# Minibinder design against a Calditrichota DUF86 protein

The target is a DUF86 domain-containing protein from a Calditrichota bacterium, and the sequence used may cover just one domain.

Target sequence: MMRPLNDRHRIEMMLEMIQQIESYAYYGYFQDFSIDKTMVLAMLKRLEIIGEAAHWLSPELKSAHTQIDWENIAGLRHSLVDEYHEINAKTIWREMTRNMPSLKTKLEKILSELPDEPSGTSTEV

Starting minibinder, 87 residues: SSSSSSSSSSSSSSSSSRRRRRRRLEPLLAANFAVLRTIDDLVEELIDAGDDDEKRAKKDQISKLLKIADIFTDLAYDLDDEDDDDV

Folding the sequences together gives this model.
Amino acid sequence: MMRPLNDRHRIEMMLEMIQQIESYAYYGYFQDFSIDKTMVLAMLKRLEIIGEAAHWLSPELKSAHTQIDWENIAGLRHSLVDEYHEINAKTIWREMTRNMPSLKTKLEKILSELPDEPSGTSTEV
Amino acid sequence: SSSSSSSSSSSSSSSSSRRRRRRRLEPLLAANFAVLRTIDDLVEELIDAGDDDEKRAKKDQISKLLKIADIFTDLAYDLDDEDDDDV
């Protein structure tokens, strides 16, 4: 039996990672975030992995959902770190608090529009 | 780049290559996801920590895990470069 990582699973991974970002942002403040370098790096890494998951989504799914700027999401790593490898906590915070909630809503809509397990694909934990 | 674009029609070879790269990608994404879950657990323990020495130890563990995630991300990025080959 072959189980390649499919678009549904990757979107579910992205949603889980966004949910963790929202948990940090909801209970935190930028001032506390900006001085906690460990948390800034943790959130940056999460955003980078969200971008890598989006990059590997199928071309068919991406072309069907142009309301999402897939190239912008896939390029988050480059937009969040300048050419001197300096990390901009303010830019990361804006991604976390503004763009990720909007992306979450759009990804949830995509999941609701995907065919319900047409091949008997059960999501096993 | 003359006539290079005409060779892009070898779809059966291309399909096989994408499948091999996809198989190499799956473990890297899974590893990074597992690292992030471990970091999330450590953050919960950090919040519950009662003294500053324990808090510093948890932050050190998180920092080391972030370096490991960078390795997996860099490897996945190398696969991405293969897809971006325009030459």

The site on the target is mostly helical. It includes nonpolar side chains (Met13, Met17, Met39, Leu41, Ala42, Ile49, Ala53, Trp56) and polar or charged ones (Arg10, Glu16, Gln20, Thr38, Lys45, Arg46, Glu48, Glu52, His55, Arg77), plus the loop residues Met2 and Leu5. All structures and binding effects described here come from computer modelling rather than measurement.

Each trial mutates the working design, meaning the best one so far, and is compared with it. The starting binder cannot be placed on the target with any confidence.

## The central helix and its surroundings

Trial 1 makes Leu36→Met + Asp81→Ala, and predicted binding is stronger. The binder now takes up a defined position, with Met36 in its first helix lying against target Met17, Lys45, Arg46 and Ile49. Flexible, unbranched methionine plausibly suits a surface made of nonpolar groups and the carbon stems of basic side chains. Ala81, in the second helix, has no consistent partner, but removing a charge there could also matter, so neither mutation takes sole credit. Both enter the working design.

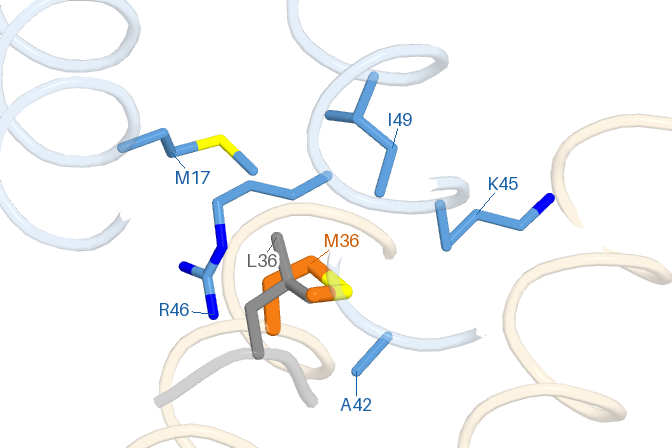
Leu36→Met, with the old side chain in gray, the new one in orange, and target Met17, Ala42, Lys45, Arg46 and Ile49 in blue. Only one of the repeated predictions is pictured each time, with dashes for its possible hydrogen bonds; some don't hold up in repeat predictions, and the text doesn't count them.

In trial 2, Met36→Tyr + Lys59→Tyr is predicted to bind far worse. Met36 had filled the spot beside target Met17 and Ile49, and Lys59, in the second helix, had rested on target Thr38. With the two tyrosines, the binder has no reliable placement. A rigid ring may be too large for position 36, although the other mutation could share the blame. Both are dropped.

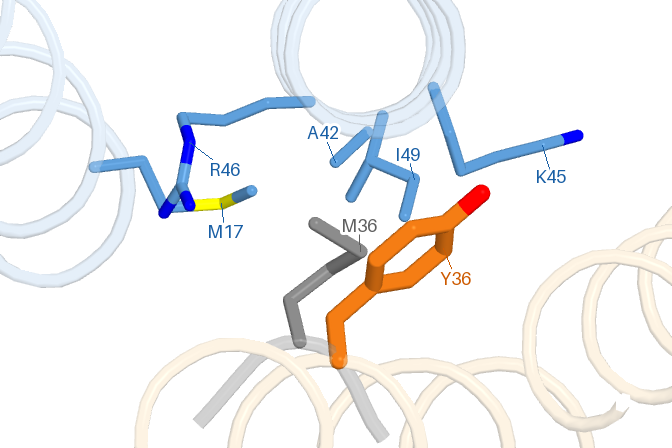
Met36→Tyr laid onto the earlier design's pose, among target Met17, Lys45, Arg46 and Ile49.

Trial 3, Ser4→Arg + Phe33→His, leaves predicted binding essentially unchanged. Binder position 4 is in a loop and stays free of the target with either residue. In the first helix, Phe33 had touched target Met13, Met17 and Ile49. Histidine keeps both methionines and trades Ile49 for Glu16, to which it hydrogen-bonds, while binder Leu29 loses target Ala53. The gains and losses may cancel, and neither mutation is kept.

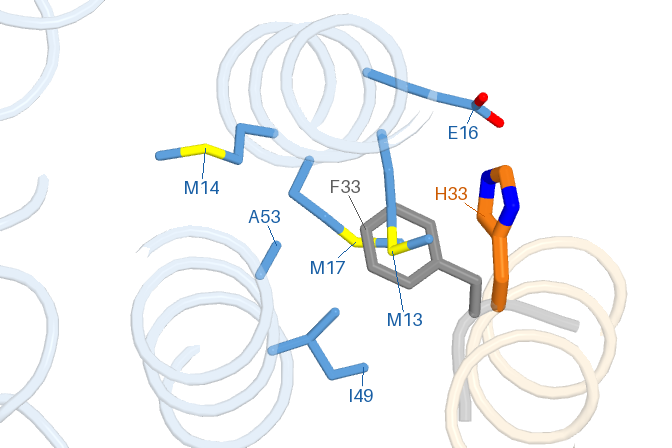
Phe33→His beside target Met13, Glu16, Met17 and Ile49.

With Leu25→Ile + Phe33→Tyr, trial 4 comes out about level in the prediction. Either aliphatic residue at binder loop position 25 leans on target Trp56, and Tyr33 lies against target Met13, Glu16 and Met17. The binder shifts, separating its Leu29 from target Ala53 and breaking the salt bridge from its Arg37 to target Glu16. Exchanging one ring for another at position 33 seems to offer little, and the working design stands.

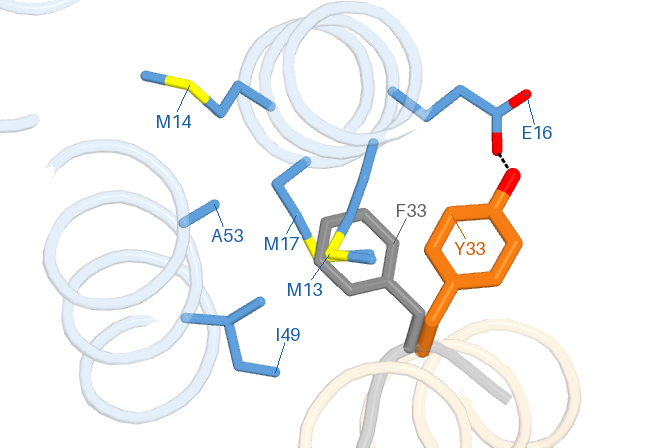
Phe33→Tyr with target Met13, Glu16, Met17 and Ala53.

Trial 5 introduces Leu29→Arg + Tyr77→Ile, and predicted binding is much weaker. Leu29, in the first helix, had sat against target Glu52 and Ala53, whereas Tyr77, in the second, had only grazed target Arg77. The variant yields no dependable complex. Leucine's closer involvement makes position 29 the likelier cause: a long, charged side chain may not fit there, even with a glutamate nearby. The pair is discarded.

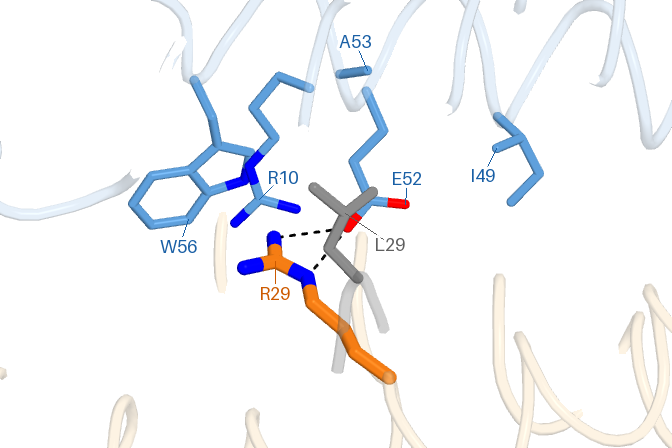
Leu29→Arg near target Arg10, Ile49, Glu52, Ala53 and Trp56.

## The edge around target Trp56

In trial 6, Arg22→Leu + Thr73→Ala is expected to hurt binding. Leucine at binder loop position 22 makes fuller contact with target Trp56 than arginine did, and Ala73 in the second helix, like the threonine before it, only brushes target Lys45 and Arg77. However, the binder moves and its Leu29 comes off target Ala53. A closer contact at the edge may cost some fit nearer the centre. Neither mutation is retained.

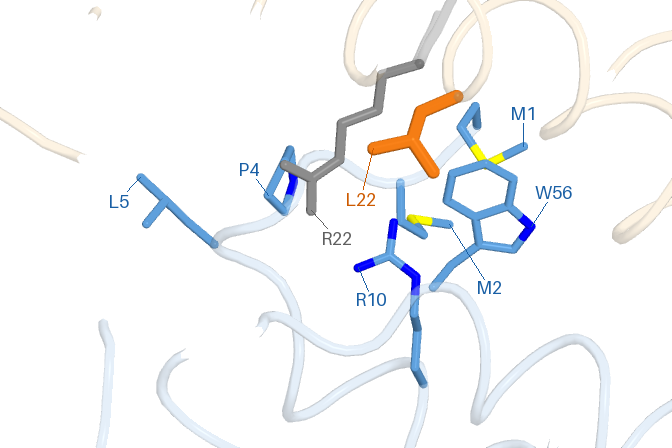
Arg22→Leu with target Met2, Leu5, Arg10 and Trp56.

Trial 7 makes Asp80→Glu alone, and predicted binding is improved. Aspartate at this second-helix position had scarcely reached target Trp56. Glutamate, one methylene longer, lies against target His55 and Trp56 and hydrogen-bonds to the tryptophan. It also approaches the like charge of target Glu52, but the added reach apparently outweighs that repulsion. Glu80 joins the working design.

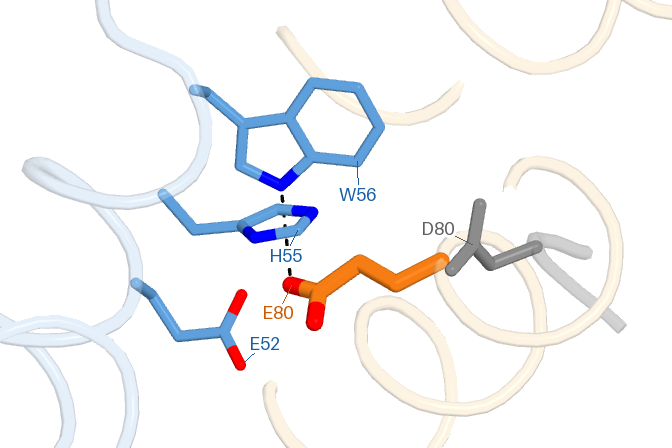
Asp80→Glu beside target Glu52, His55 and Trp56.

## The patch at target Met13 and the contacts flanking it

Trial 8, Phe33→Val + Ala76→Asn, comes out ahead in the prediction. Phe33 had spread across target Met13, Glu16 and Met17, while valine touches only Met13. Its neighbours gain, however: binder Leu29 meets target Ile49, binder Met36 meets target Ala42, and binder Arg37 settles against target Glu16. This suggests that a smaller side chain lets the helix seat more snugly.

In the second helix, Asn76 hydrogen-bonds to target Glu52, which alanine had hardly touched, and binder Glu80 is no longer close to target Glu52 or His55. Either mutation could account for the gain, and both are carried forward.

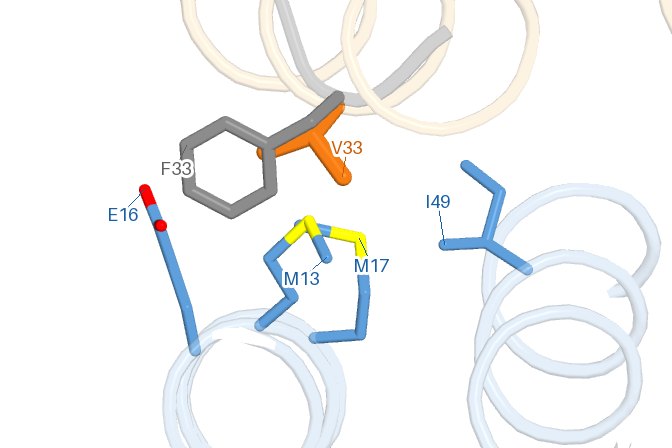
Phe33→Val facing target Met13, Glu16, Met17 and Ile49.

With Arg37→Lys in trial 9, predicted binding is sharply reduced. Arginine in the first helix had lain along target Glu16 and formed a salt bridge with it, whereas lysine makes only glancing contact. Since the charge is the same, the difference probably lies in arginine's length and its broad, hydrogen-bonding guanidinium group. Arg37 stays.

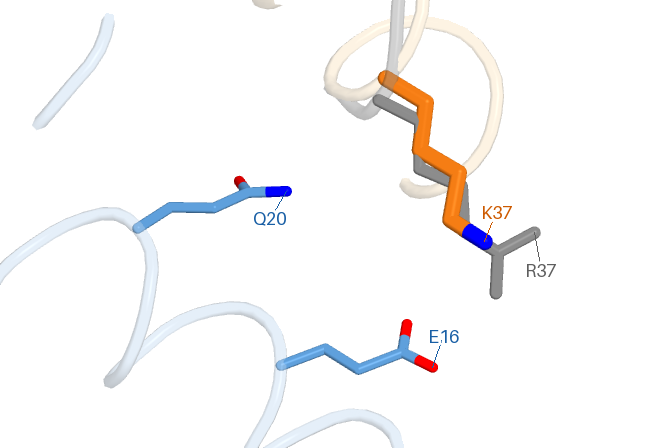
Arg37→Lys with target Glu16 and Gln20.

Trial 10 makes Val33→Phe + Asp40→Thr, and the variant is predicted to bind worse. The restored ring again covers target Met13, Glu16 and Met17, so touching more residues is no guarantee of a better result. Further along the first helix, Thr40 still meets target Gln20, but a hydrogen bond replaces aspartate's salt bridge to target Arg46. The extra bulk, the lost charge pair or both may be responsible. The working design keeps Val33 and Asp40.

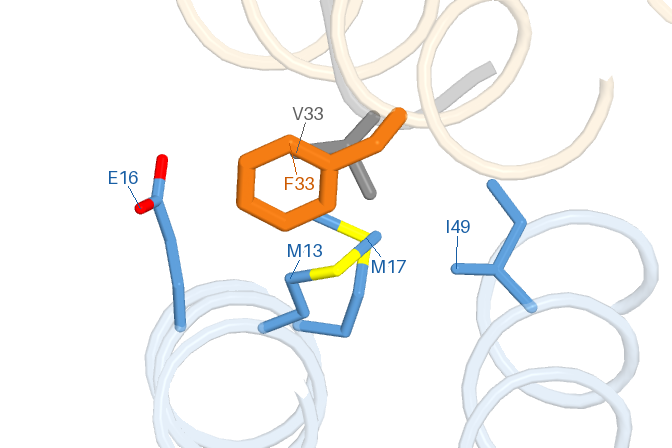
Val33→Phe facing target Met13, Glu16, Met17 and Ile49.

In trial 11, Glu26→Met + Leu66→Glu comes out far behind in the prediction. Glu26, at the start of the first helix, had paired with target Arg10 while touching target Leu5 and Trp56. Leu66, in the second helix, had covered target Leu41 and Ala42. The mutated binder finds no convincing position. One mutation removes a salt bridge and the other puts a charge against a nonpolar surface, so either could explain the loss. Both are rejected.

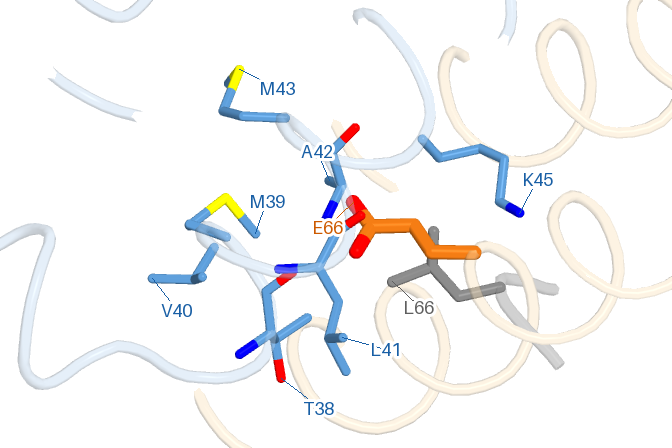
Leu66→Glu laid onto the earlier design's pose, near target Thr38, Leu41, Ala42 and Lys45.

Trial 12 introduces Arg24→Ala + Asn32→Leu, and predicted binding is weaker. Binder loop position 24 gives up a faint contact with target Trp56. Leu32, in the first helix, touches target Ile49 just as asparagine did, so the more hydrophobic residue finds no new partner. Meanwhile binder Leu29 leaves target Ile49 and Glu52, binder Asn76 loses its hydrogen bond to that glutamate, and binder Glu80 moves close to it again. These indirect changes may explain the result, and the pair is set aside.

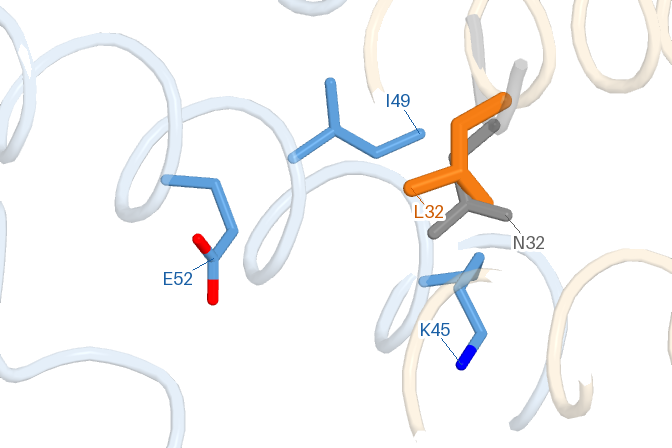
Asn32→Leu beside target Lys45, Ile49 and Glu52.

Val33→Thr, in trial 13, is expected to hurt binding greatly. Threonine has nearly valine's shape, with a hydroxyl in place of one methyl. Firm contact with target Met13 gives way to marginal contacts with target Met13, Glu16, Met17 and Ile49, and binder Met36 also loses Ile49. A hydroxyl probably sheds its water here with little in return. Histidine was tolerated in place of phenylalanine earlier, perhaps because it could hydrogen-bond to target Glu16. Val33 remains.

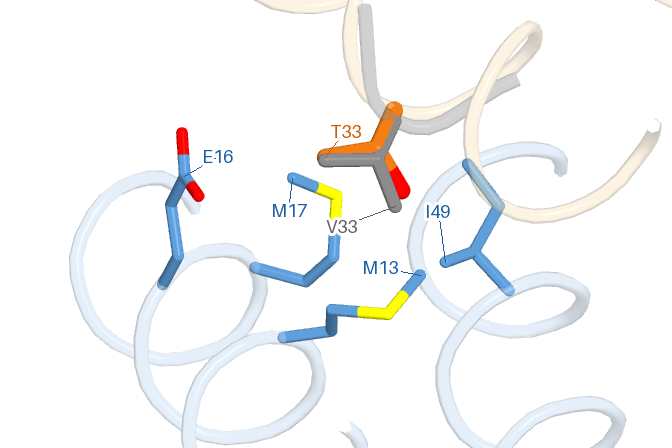
Val33→Thr among target Met13, Glu16, Met17 and Ile49.

## Along the first helix and the N-terminal loop

Trial 14 makes Ala30→Ile + Val43→Phe, and the variant is predicted to bind better. Both mutations enlarge nonpolar side chains in the first helix. Ala30 had only skimmed target Met13, whereas isoleucine reaches target Leu5. Val43 had touched target Met39, and phenylalanine extends that contact to target Thr38 and Ala42.

Some interactions disappear: binder Met36 with target Ile49, the salt bridge from binder Lys59 to target Asp36, and the hydrogen bond from binder Ser63 to target Thr38. The added nonpolar coverage appears to outweigh them, though the two mutations' shares cannot be separated. Both pass into the working design.

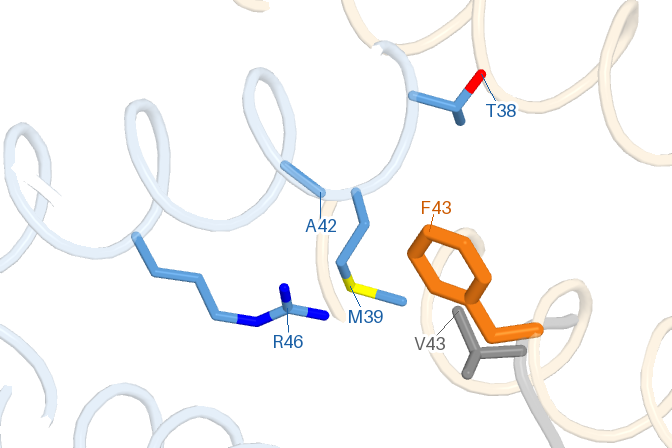
Val43→Phe with target Thr38, Met39, Ala42 and Arg46.

In trial 15, Asp40→Thr + Lys59→Arg leaves predicted binding about the same. Thr40 exchanges the salt bridge with target Arg46 for hydrogen bonds to target Gln20 and Arg46. Arg59 forms a salt bridge to target Asp36, where lysine had no lasting contact, and binder Asn76 gains a hydrogen bond to target Glu52. These gains may offset a cost at position 40, or threonine may simply cost little. The working design is not changed.

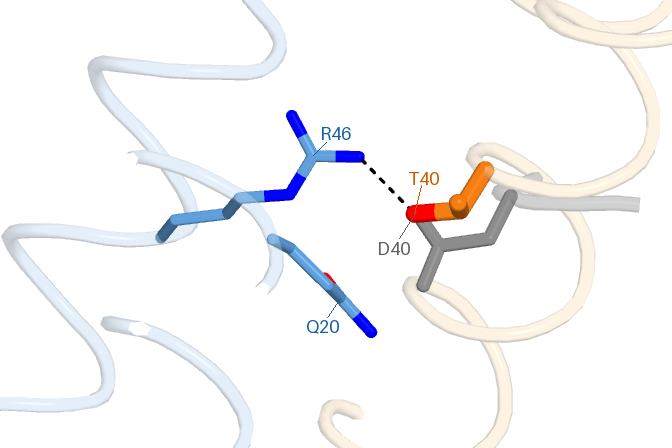
Asp40→Thr beside target Gln20 and Arg46.

Trial 16, Ala34→Glu, is expected to make little difference to binding. Although position 34 is in the binder's first helix, neither side chain engages the target, which probably explains why the charge is tolerated. Binder Tyr77 picks up a contact with target Glu52 without evident benefit. Ala34 is kept.

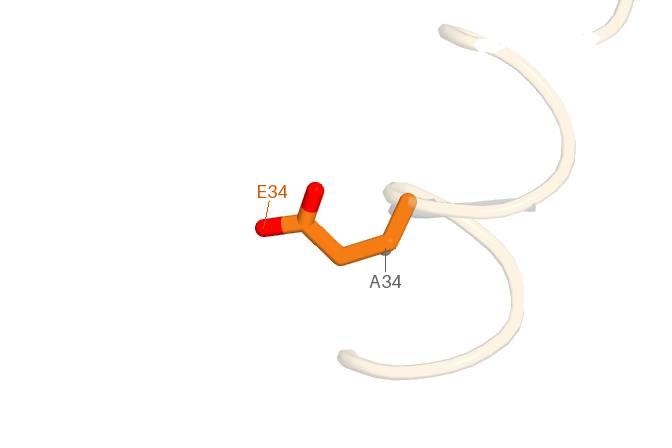
Ala34→Glu, with no target residue near enough to be drawn.

With Ser7→Glu in trial 17, predicted binding is effectively unchanged. This position is in the binder's N-terminal loop, and neither residue makes a persistent contact with the target. The mutation is not adopted.

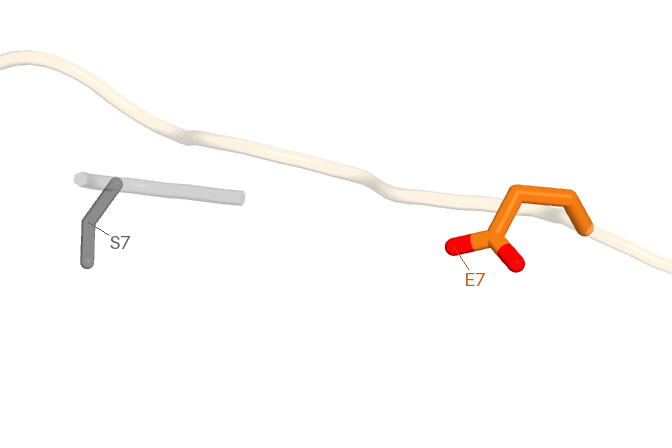
Ser7→Glu, with the old binder laid onto the new pose and no target residue close enough to show.

## The whole interface

The best design is the one from trial 14. It carries Ala30→Ile + Phe33→Val + Leu36→Met + Val43→Phe + Ala76→Asn + Asp80→Glu + Asp81→Ala. Its predicted binding is far stronger than that of the starting binder, and its interface is modelled with confidence.

Final sequence: SSSSSSSSSSSSSSSSSRRRRRRRLEPLLIANVAVMRTIDDLFEELIDAGDDDEKRAKKDQISKLLKIADIFTDLNYDLEAEDDDDV

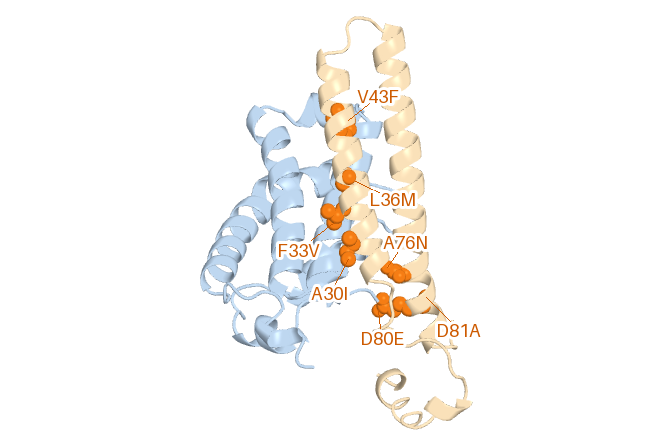
The final complex, with the target in pale blue, the binder in pale orange and the side chains that differ from the start as orange spheres.

The predictions favor a first helix that lays a nonpolar stripe across the target. Binder Leu29 meets target Met13, Ile49, Glu52 and Ala53, compact Val33 sits on target Met13, and flexible Met36 fits among target Met17, Ala42, Lys45 and Arg46. Larger nonpolar residues are favored, as a pair, toward the ends of the stripe: Ile30 on target Leu5, and Phe43 on target Thr38, Met39 and Ala42. Salt bridges line it, from binder Glu26, Arg37 and Asp40 to target Arg10, Glu16 and Arg46, respectively.

The second helix adds Ile62 on target Thr38 and Leu66 on target Leu41, Ala42 and Lys45. That lysine also takes a salt bridge from binder Asp70 and a hydrogen bond from binder Thr73. Glutamate is favored over aspartate at binder position 80, although neither Glu80 nor Asn76 is among the final model's steady contacts.

The clearest things to avoid, each shown by a single mutation, are threonine at binder position 33 and lysine at 37. Paired mutations also argue, less directly, against a charge at 29 or 66, a large ring at 36 and loss of the acid at 26. Changes at positions away from the target, such as 7 and 34, do little. Overall, the predictions favor nonpolar side chains sized to the space they fill, bordered by charged ones with the reach and shape to meet their partners.